# Nanobody substitutions against a MarR family regulator

The nanobody covers a largely helical surface of a MarR family transcriptional regulator from Thermomicrobia, where nonpolar side chains lie among polar and charged ones. The structures here are models, so every effect on binding is a prediction, not a measurement.

Target sequence: MREQRQRLTERLLENLRLVIQALHATSSRQWMELELTTAQLRMLFTLATAQPATVGELAERLDISGPTASHLVDRLVQAGLVSRAEDPADRRRTLVRLTAAGDDLTRRLRQGNREALLPLLERLALEDLESLDRGLAALAQAAKDSGLASPELERGVRDTGTR

Starting nanobody: QVQLQESGGGLVQTGGSLRLSCKASGRTSSISIMAWSRQAPGKQREFVASILWSGGTAYYSGSVKGRFTVSRDNAKETVYLQMNDLKPEDSAVYYCAALVPDGPFFGRPMLIYWGRGTQVTVSS

In silico complex, binder last:
């Protein structure tokens, strides 16, 4: 029982690694053709999950200094991917949000991964798809119970959306 | 963090061959994909080839497919780009890249670590 569980866990981790690698391989070209730093990409994706945000909120969520966050925002504004405006409730605060171009870029990058996954899921027999859903739902719950769930995952679970 | 060092660039005649090397160091266990891109003066950086770090599956741009081969040496943590039948339009600075997922889930960006680049010049 303990050895069978361990062997199965090892197989699951290897299978997960293979699937994730295939998805990343399909999208790697899109990522490599960007003229953005890793820090800039992290900021864009942070905004995509929760905007508008102040520079201070971005600094906290990215675990960077305020000056570093402000500099990254400046770079993204220069790239046309982010805009800033004074907070109408407090003119000393700056609200940051994605531009249409920034929103399009982050959506395309996220959709590329999803679009690579959808054809794989469609190849599964219904019974396999149901088993996978059951397993992933259990794992998602375990992540919530352990505090590993991201704000993005938690919002997605509660948000029923139009799709 | 990952550090990358390219080598093997140089001057070669049209129709010739070169082999580029890229040695990875640092947190190499976190690498998912190794890749090559190139940038000619005045042009955007373009994708050349990539290879899965652990599986060896390779992908190529249309402009190099059939002429270039990417490969990996597990023991040396090194990726190679074999370039055959070189053309003047292949002249560029070639960059090695390591793609590292920013966590285990979708919706996070790929982190990209770049090498310094190595010049390839193909004379007509």
């Amino acid at each position: 029982m303990r050895e069978q569980r361990q062997r199965l866990t090892e197989r699951l981790l290897e299978n997960l690694r293979l699937v994730i690698q295939a998805l990343h391989a399909t999208s790697s070209r899109q990522w490599m053709e960007l003229e953005l730093t890793t820090a800039q990409l992290r900021m864009l994706f942070t905004l995509a999950t929760a905007q508008p945000a102040t520079v201070g909120e971005l600094a906290e969520r990215l675990d960077i200094s305020g000056p570093t966050a402000s500099h990254l925002v400046d770079r993204l504004v220069q790239a046309g991917l982010v805009s800033r405006a004074e907070d109408p409730a407090d003119r000393r605060r700056t609200l940051v949000r994605l531009t249409a171009a920034g929103d399009d870029l982050t959506r395309r990058l996220r959709q590329g991964n999803r679009e690579a996954l959808l054809p794989l899921l469609e190849r599964l027999a219904l019974e396999d798809l149901e088993s996978l859903d059951r397993g992933l739902a259990a794992l998602a719950q375990a992540a919530k119970d352990s505090g590993l769930a991201s704000p993005e995952l938690e919002r997605g679970v509660r948000d029923t959306g139009t799709r | 963090q990952v550090q990358l060092q390219e080598s093997g660039g140089g001057l070669v005649q049209t129709g010739g061959s070169l082999r580029l090397s890229c040695k990875a160091s640092g947190r190499t266990s976190s690498i998912s994909i190794m890749a090559w891109s190139r940038q000619a003066p005045g042009k955007q950086r373009e994708f050349v080839a990539s290879i899965l770090w652990s599986g060896g599956t390779a992908y190529y741009s249309g402009s190099v497919k059939g002429r270039f081969t990417v490969s990996r040496d597990n023991a040396k943590e090194t990726v190679y780009l074999q370039m055959n039948d070189l053309k003047p339009e292949d002249s560029a600075v070639y960059y090695c890249a390591a793609l590292v997922p920013d966590g285990p889930f979708f919706g996070r960006p790929m982190l990209i670590y770049w090498g310094r680049g190595t010049q390839v010049t193909v004379s007509s």

Numbering is sequential along each chain, not an antibody scheme. Each design is compared with the parent sequence, the best one so far.

## L52F

What happens when phenylalanine replaces Leu52 in the binder's CDR2?

Predicted affinity decreases, and the parent sequence stays. Leucine rests against the target's Gln21 and Ala25. The variant cannot be placed reliably, so the cause is uncertain.

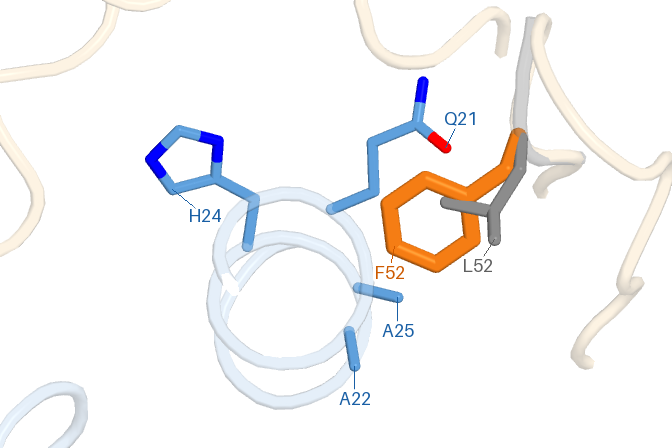
L52F laid onto the earlier design's pose near Gln21, Ala22, His24 and Ala25, with the old side chain gray, the new one orange and target residues blue. Throughout, dashed lines are the polar contacts of just the one model drawn; some don't hold up in repeat predictions, and the text doesn't count them.

## F106L

How does leucine compare with Phe106 in CDR3?

Predicted affinity is about the same, so F106L is not kept. Phenylalanine touches the target's Leu23 and Leu117. Leucine meets Ile20, Leu23 and Asn113, with a backbone hydrogen bond to the last. These and other new contacts may offset the loss of Leu117.

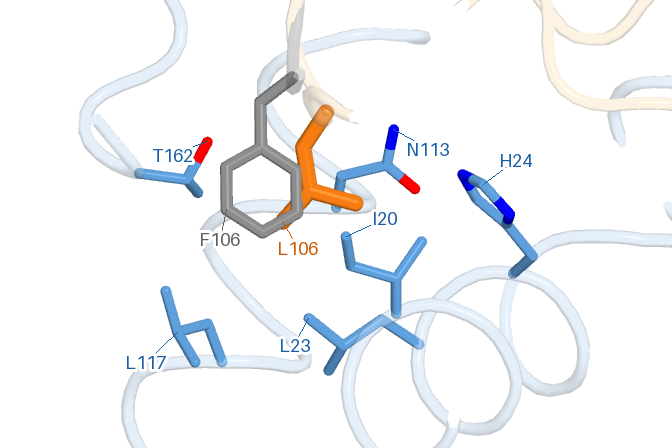
F106L near the target's Ile20, Leu23, Asn113 and Leu117.

## G55D

What does an acidic side chain do at Gly55 in CDR2?

It leaves predicted affinity essentially unchanged and is not adopted. Glycine has no lasting contact with the target, and the variant's placement is too uncertain to show what aspartate does.

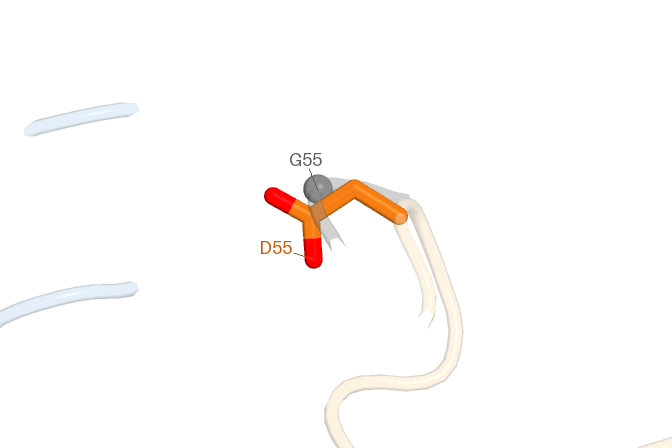
G55D, with no target residue close enough to draw.

## M110W

How does the design respond to tryptophan in place of CDR3's Met110?

Predicted affinity increases greatly, and M110W enters the parent sequence. Methionine contacts the target's His24 and Trp31. Tryptophan keeps both and adds Ser28, suggesting that its broad ring fills this stretch of helix better.

The binder also shifts. Its framework residues Ser37 and Gln39 gain hydrogen bonds to the target's Met32 backbone and Glu35, respectively, while some contacts with Gln21, His24 and Ala25 disappear.

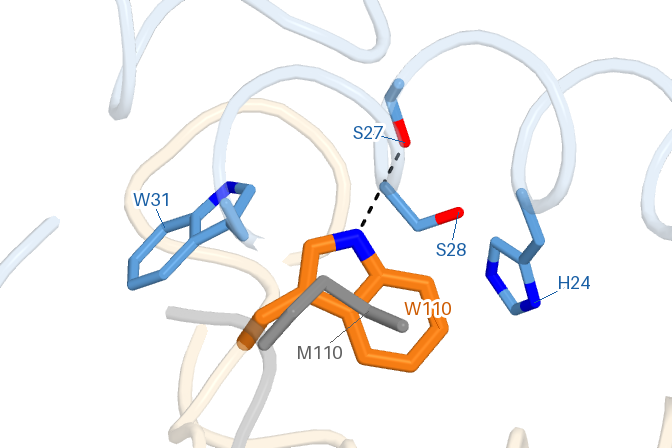
M110W beside the target's His24, Ser27, Ser28 and Trp31.

## L52F with Trp110

What does phenylalanine at binder position 52 do alongside Trp110?

Here predicted affinity increases, and L52F is carried forward. In this parent sequence, leucine touches only the target's Gln21, whereas the ring reaches Gln21, His24 and Ala25. The same substitution was unfavorable before, so its value probably depends on the pose that comes with Trp110.

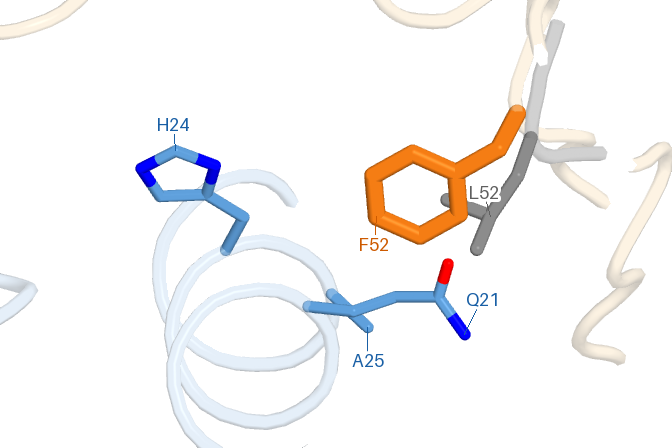
L52F beside the target's Gln21, His24 and Ala25.

## F105R

What follows from exchanging Phe105 in CDR3 for arginine?

Predicted affinity decreases, so phenylalanine remains. It lies against the target's Ile20, Leu23, His24 and Asn113 and forms a backbone hydrogen bond with Asn113. Arginine holds none of these contacts, and the binder's neighboring Phe106 loses Arg114 and Leu117. A flexible, charged side chain seems poorly suited to this partly nonpolar patch.

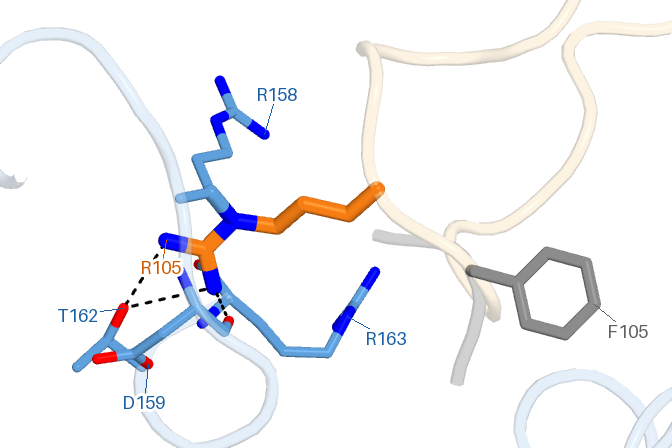
F105R, with the old binder laid onto the new pose, near the target's Arg158, Asp159, Thr162 and Arg163.

## P104A

Does it matter whether CDR3 position 104 is proline or alanine?

Predicted affinity hardly moves, and Pro104 stays. Neither residue consistently touches the target. The binder's Leu111 loses contact with the target's Thr38, at no evident cost.

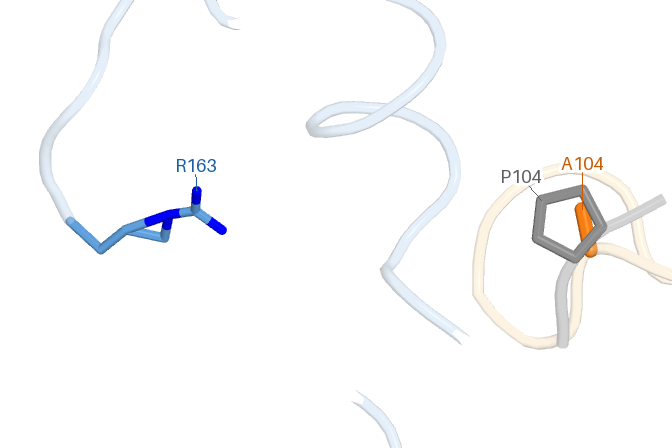
P104A near the target's Arg163.

## W110Q

What is the effect of glutamine at the binder's Trp110?

The result is a large decrease in predicted affinity, and tryptophan is retained. Of the ring's target partners, His24, Ser28 and Trp31, glutamine keeps only Trp31. The binder's Arg108 also loses Trp31 and Phe45. A slim polar side chain apparently cannot cover the same area.

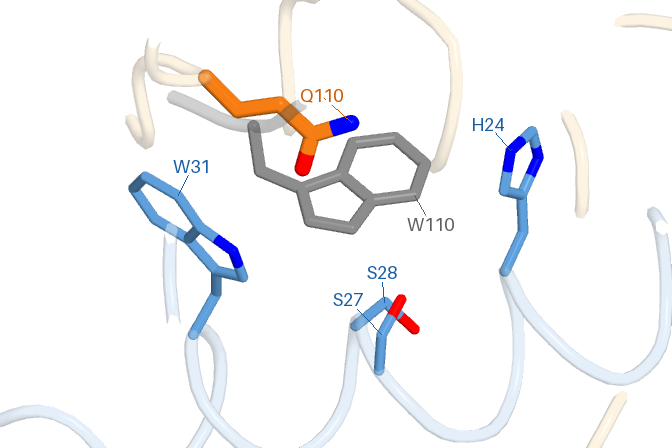
W110Q beside the target's His24, Ser27, Ser28 and Trp31.

## F106E

How does glutamate fare at the binder's Phe106?

Predicted affinity decreases, and the substitution is dropped. The ring now sits against the target's Asn113, Arg114 and Leu117, while glutamate only grazes Arg110 and Arg114. Nearby positive charge does not seem to compensate for the lost packing.

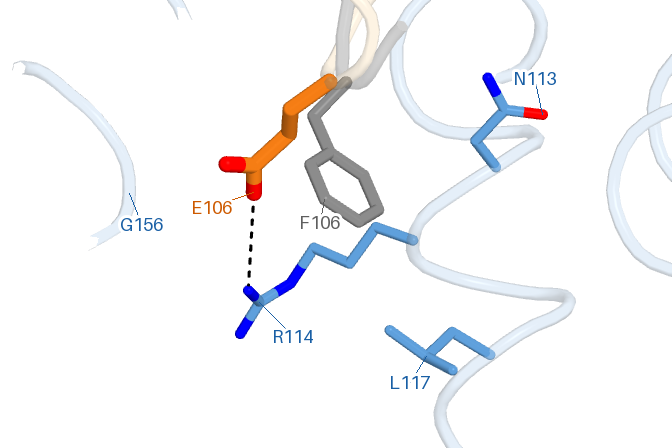
F106E near the target's Asn113, Arg114 and Leu117.

## F52Y

What changes when the binder's Phe52 gains a hydroxyl group as tyrosine?

Predicted affinity decreases, leaving Phe52 in place. Tyrosine still touches the target's Gln21 and hydrogen-bonds to its backbone, but gives up His24 and Ala25. The binder's Thr57 also loses its hydrogen bond to Gln21. The new bond may cost more than it brings.

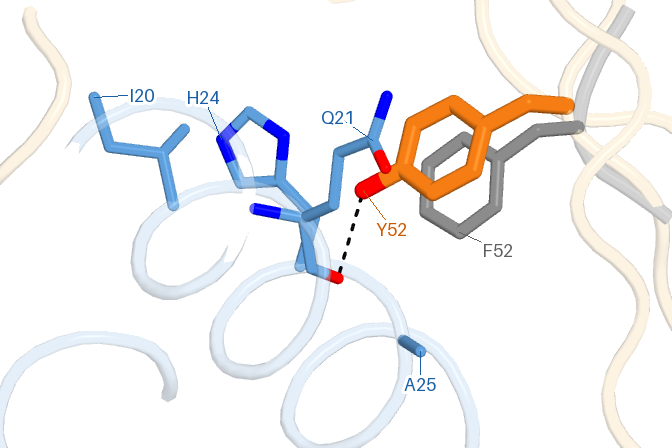
F52Y beside the target's Ile20, Gln21, His24 and Ala25.

## A35G

What comes of trimming Ala35 in CDR1 to glycine?

Predicted affinity increases, and A35G joins the parent sequence. Alanine presses against the target's Met32, which glycine merely brushes. The binder's Ala97 gains contact with Met32 while its Ser50 loses it. Removing the methyl group may let the methionine settle differently, though the contacts do not clearly explain the gain.

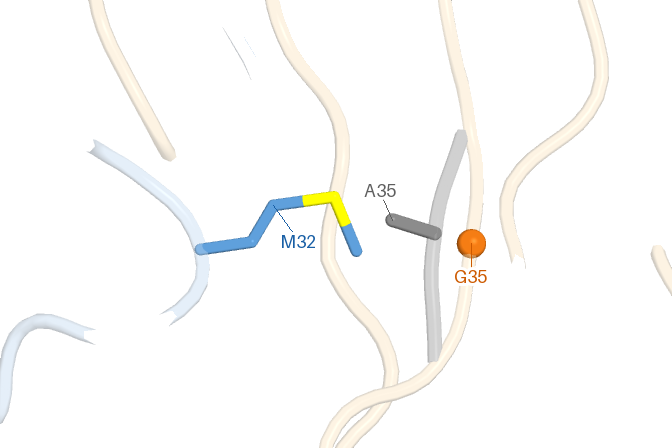
A35G beside the target's Met32.

## F106L with Gly35, Phe52 and Trp110

How does leucine at binder position 106 behave in this parent sequence?

This time predicted affinity decreases, so Phe106 stays. Leucine keeps the target's Asn113 and Arg114 but misses Leu117, and the binder's Phe105 loses His24. Unlike in the starting design, no new contacts appear, which may be why the smaller side chain now carries a cost.

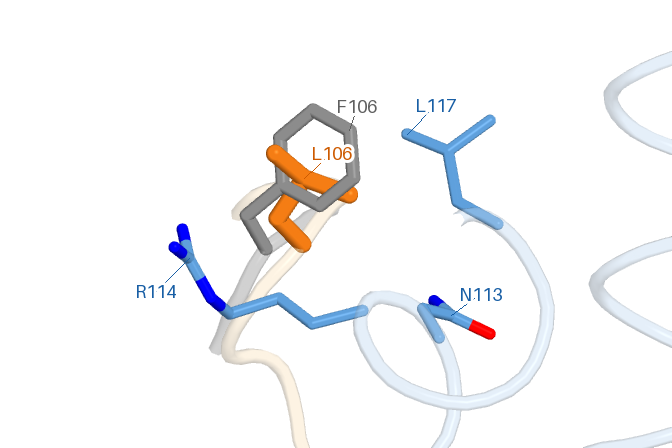
F106L beside the target's Asn113, Arg114 and Leu117.

## S54E

What does glutamate do in place of Ser54 in CDR2?

Predicted affinity holds roughly level, and serine is kept. Ser54 has no persistent target contact in this parent sequence, and glutamate only skims the target's Gln21, probably too lightly to matter.

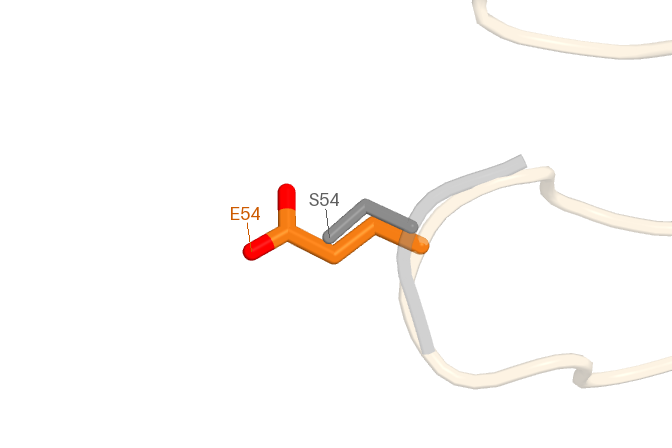
S54E, with no target residue close enough to draw.

## D102E

What if Asp102 in CDR3 is lengthened to glutamate?

There is no appreciable change in predicted affinity, and aspartate remains. It forms a salt bridge with the target's Arg42 in the starting design, but here neither acid engages the target consistently.

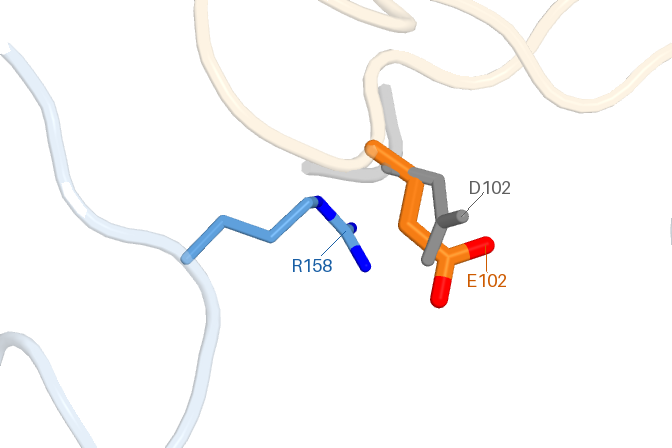
D102E near the target's Arg158.

## W110M

What happens when binder position 110 returns to methionine?

Predicted affinity decreases sharply, so Trp110 stays. Tryptophan contacts the target's His24, Ser28 and Trp31 and here also hydrogen-bonds to Ser27. Methionine retains only Trp31, and the binder's Phe105 loses His24 and Asn113. The ring therefore appears both to cover the helix and to support the surrounding loop.

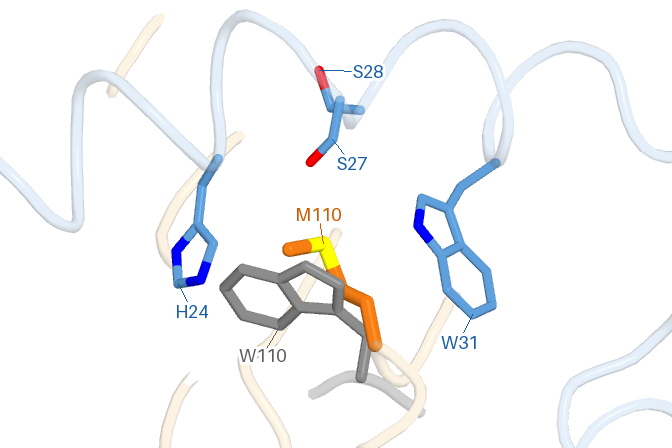
W110M beside the target's His24, Ser27, Ser28 and Trp31.

## A35G+L52F+M110W

The best design carries A35G+L52F+M110W. Its predicted affinity is far higher than that of the starting nanobody, and its interface is modeled with confidence.

Final sequence: QVQLQESGGGLVQTGGSLRLSCKASGRTSSISIMGWSRQAPGKQREFVASIFWSGGTAYYSGSVKGRFTVSRDNAKETVYLQMNDLKPEDSAVYYCAALVPDGPFFGRPWLIYWGRGTQVTVSS

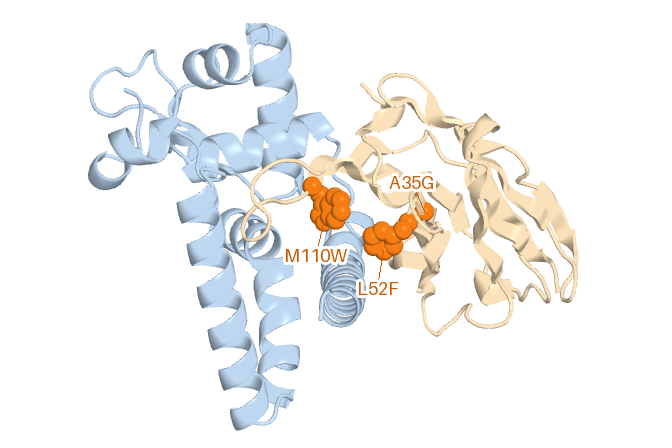
The whole final complex, with the target pale blue, the binder pale orange and side chains that differ from the start as orange spheres.

## What this target wants from a binder

The predictions favor aromatic side chains along the target's helices. Tryptophan at binder position 110 matters most, spanning His24, Ser27, Ser28 and Trp31. With it in place, phenylalanine is preferred at 52 against Gln21, His24 and Ala25, at 105 against Leu23, His24 and Asn113, and at 106 against Asn113, Arg114 and Leu117.

The target's Met32 is surrounded by the binder's Phe47, Ala97, Leu99, Ile112 and Trp114, with glycine favored over alanine at nearby position 35. Framework hydrogen bonds to the target from Met32 through Leu36 extend the modeled interface, although their contribution is not tested separately.

In this pose, the predictions argue against methionine or glutamine at binder position 110, tyrosine at 52, arginine at 105, and glutamate or leucine at 106. The substitutions tried at 54, 55, 102 and 104, which lack lasting target contacts when tested, make little difference. Preferences at 52 and 106 vary with the parent sequence, so a substitution is worth reassessing once the pose shifts.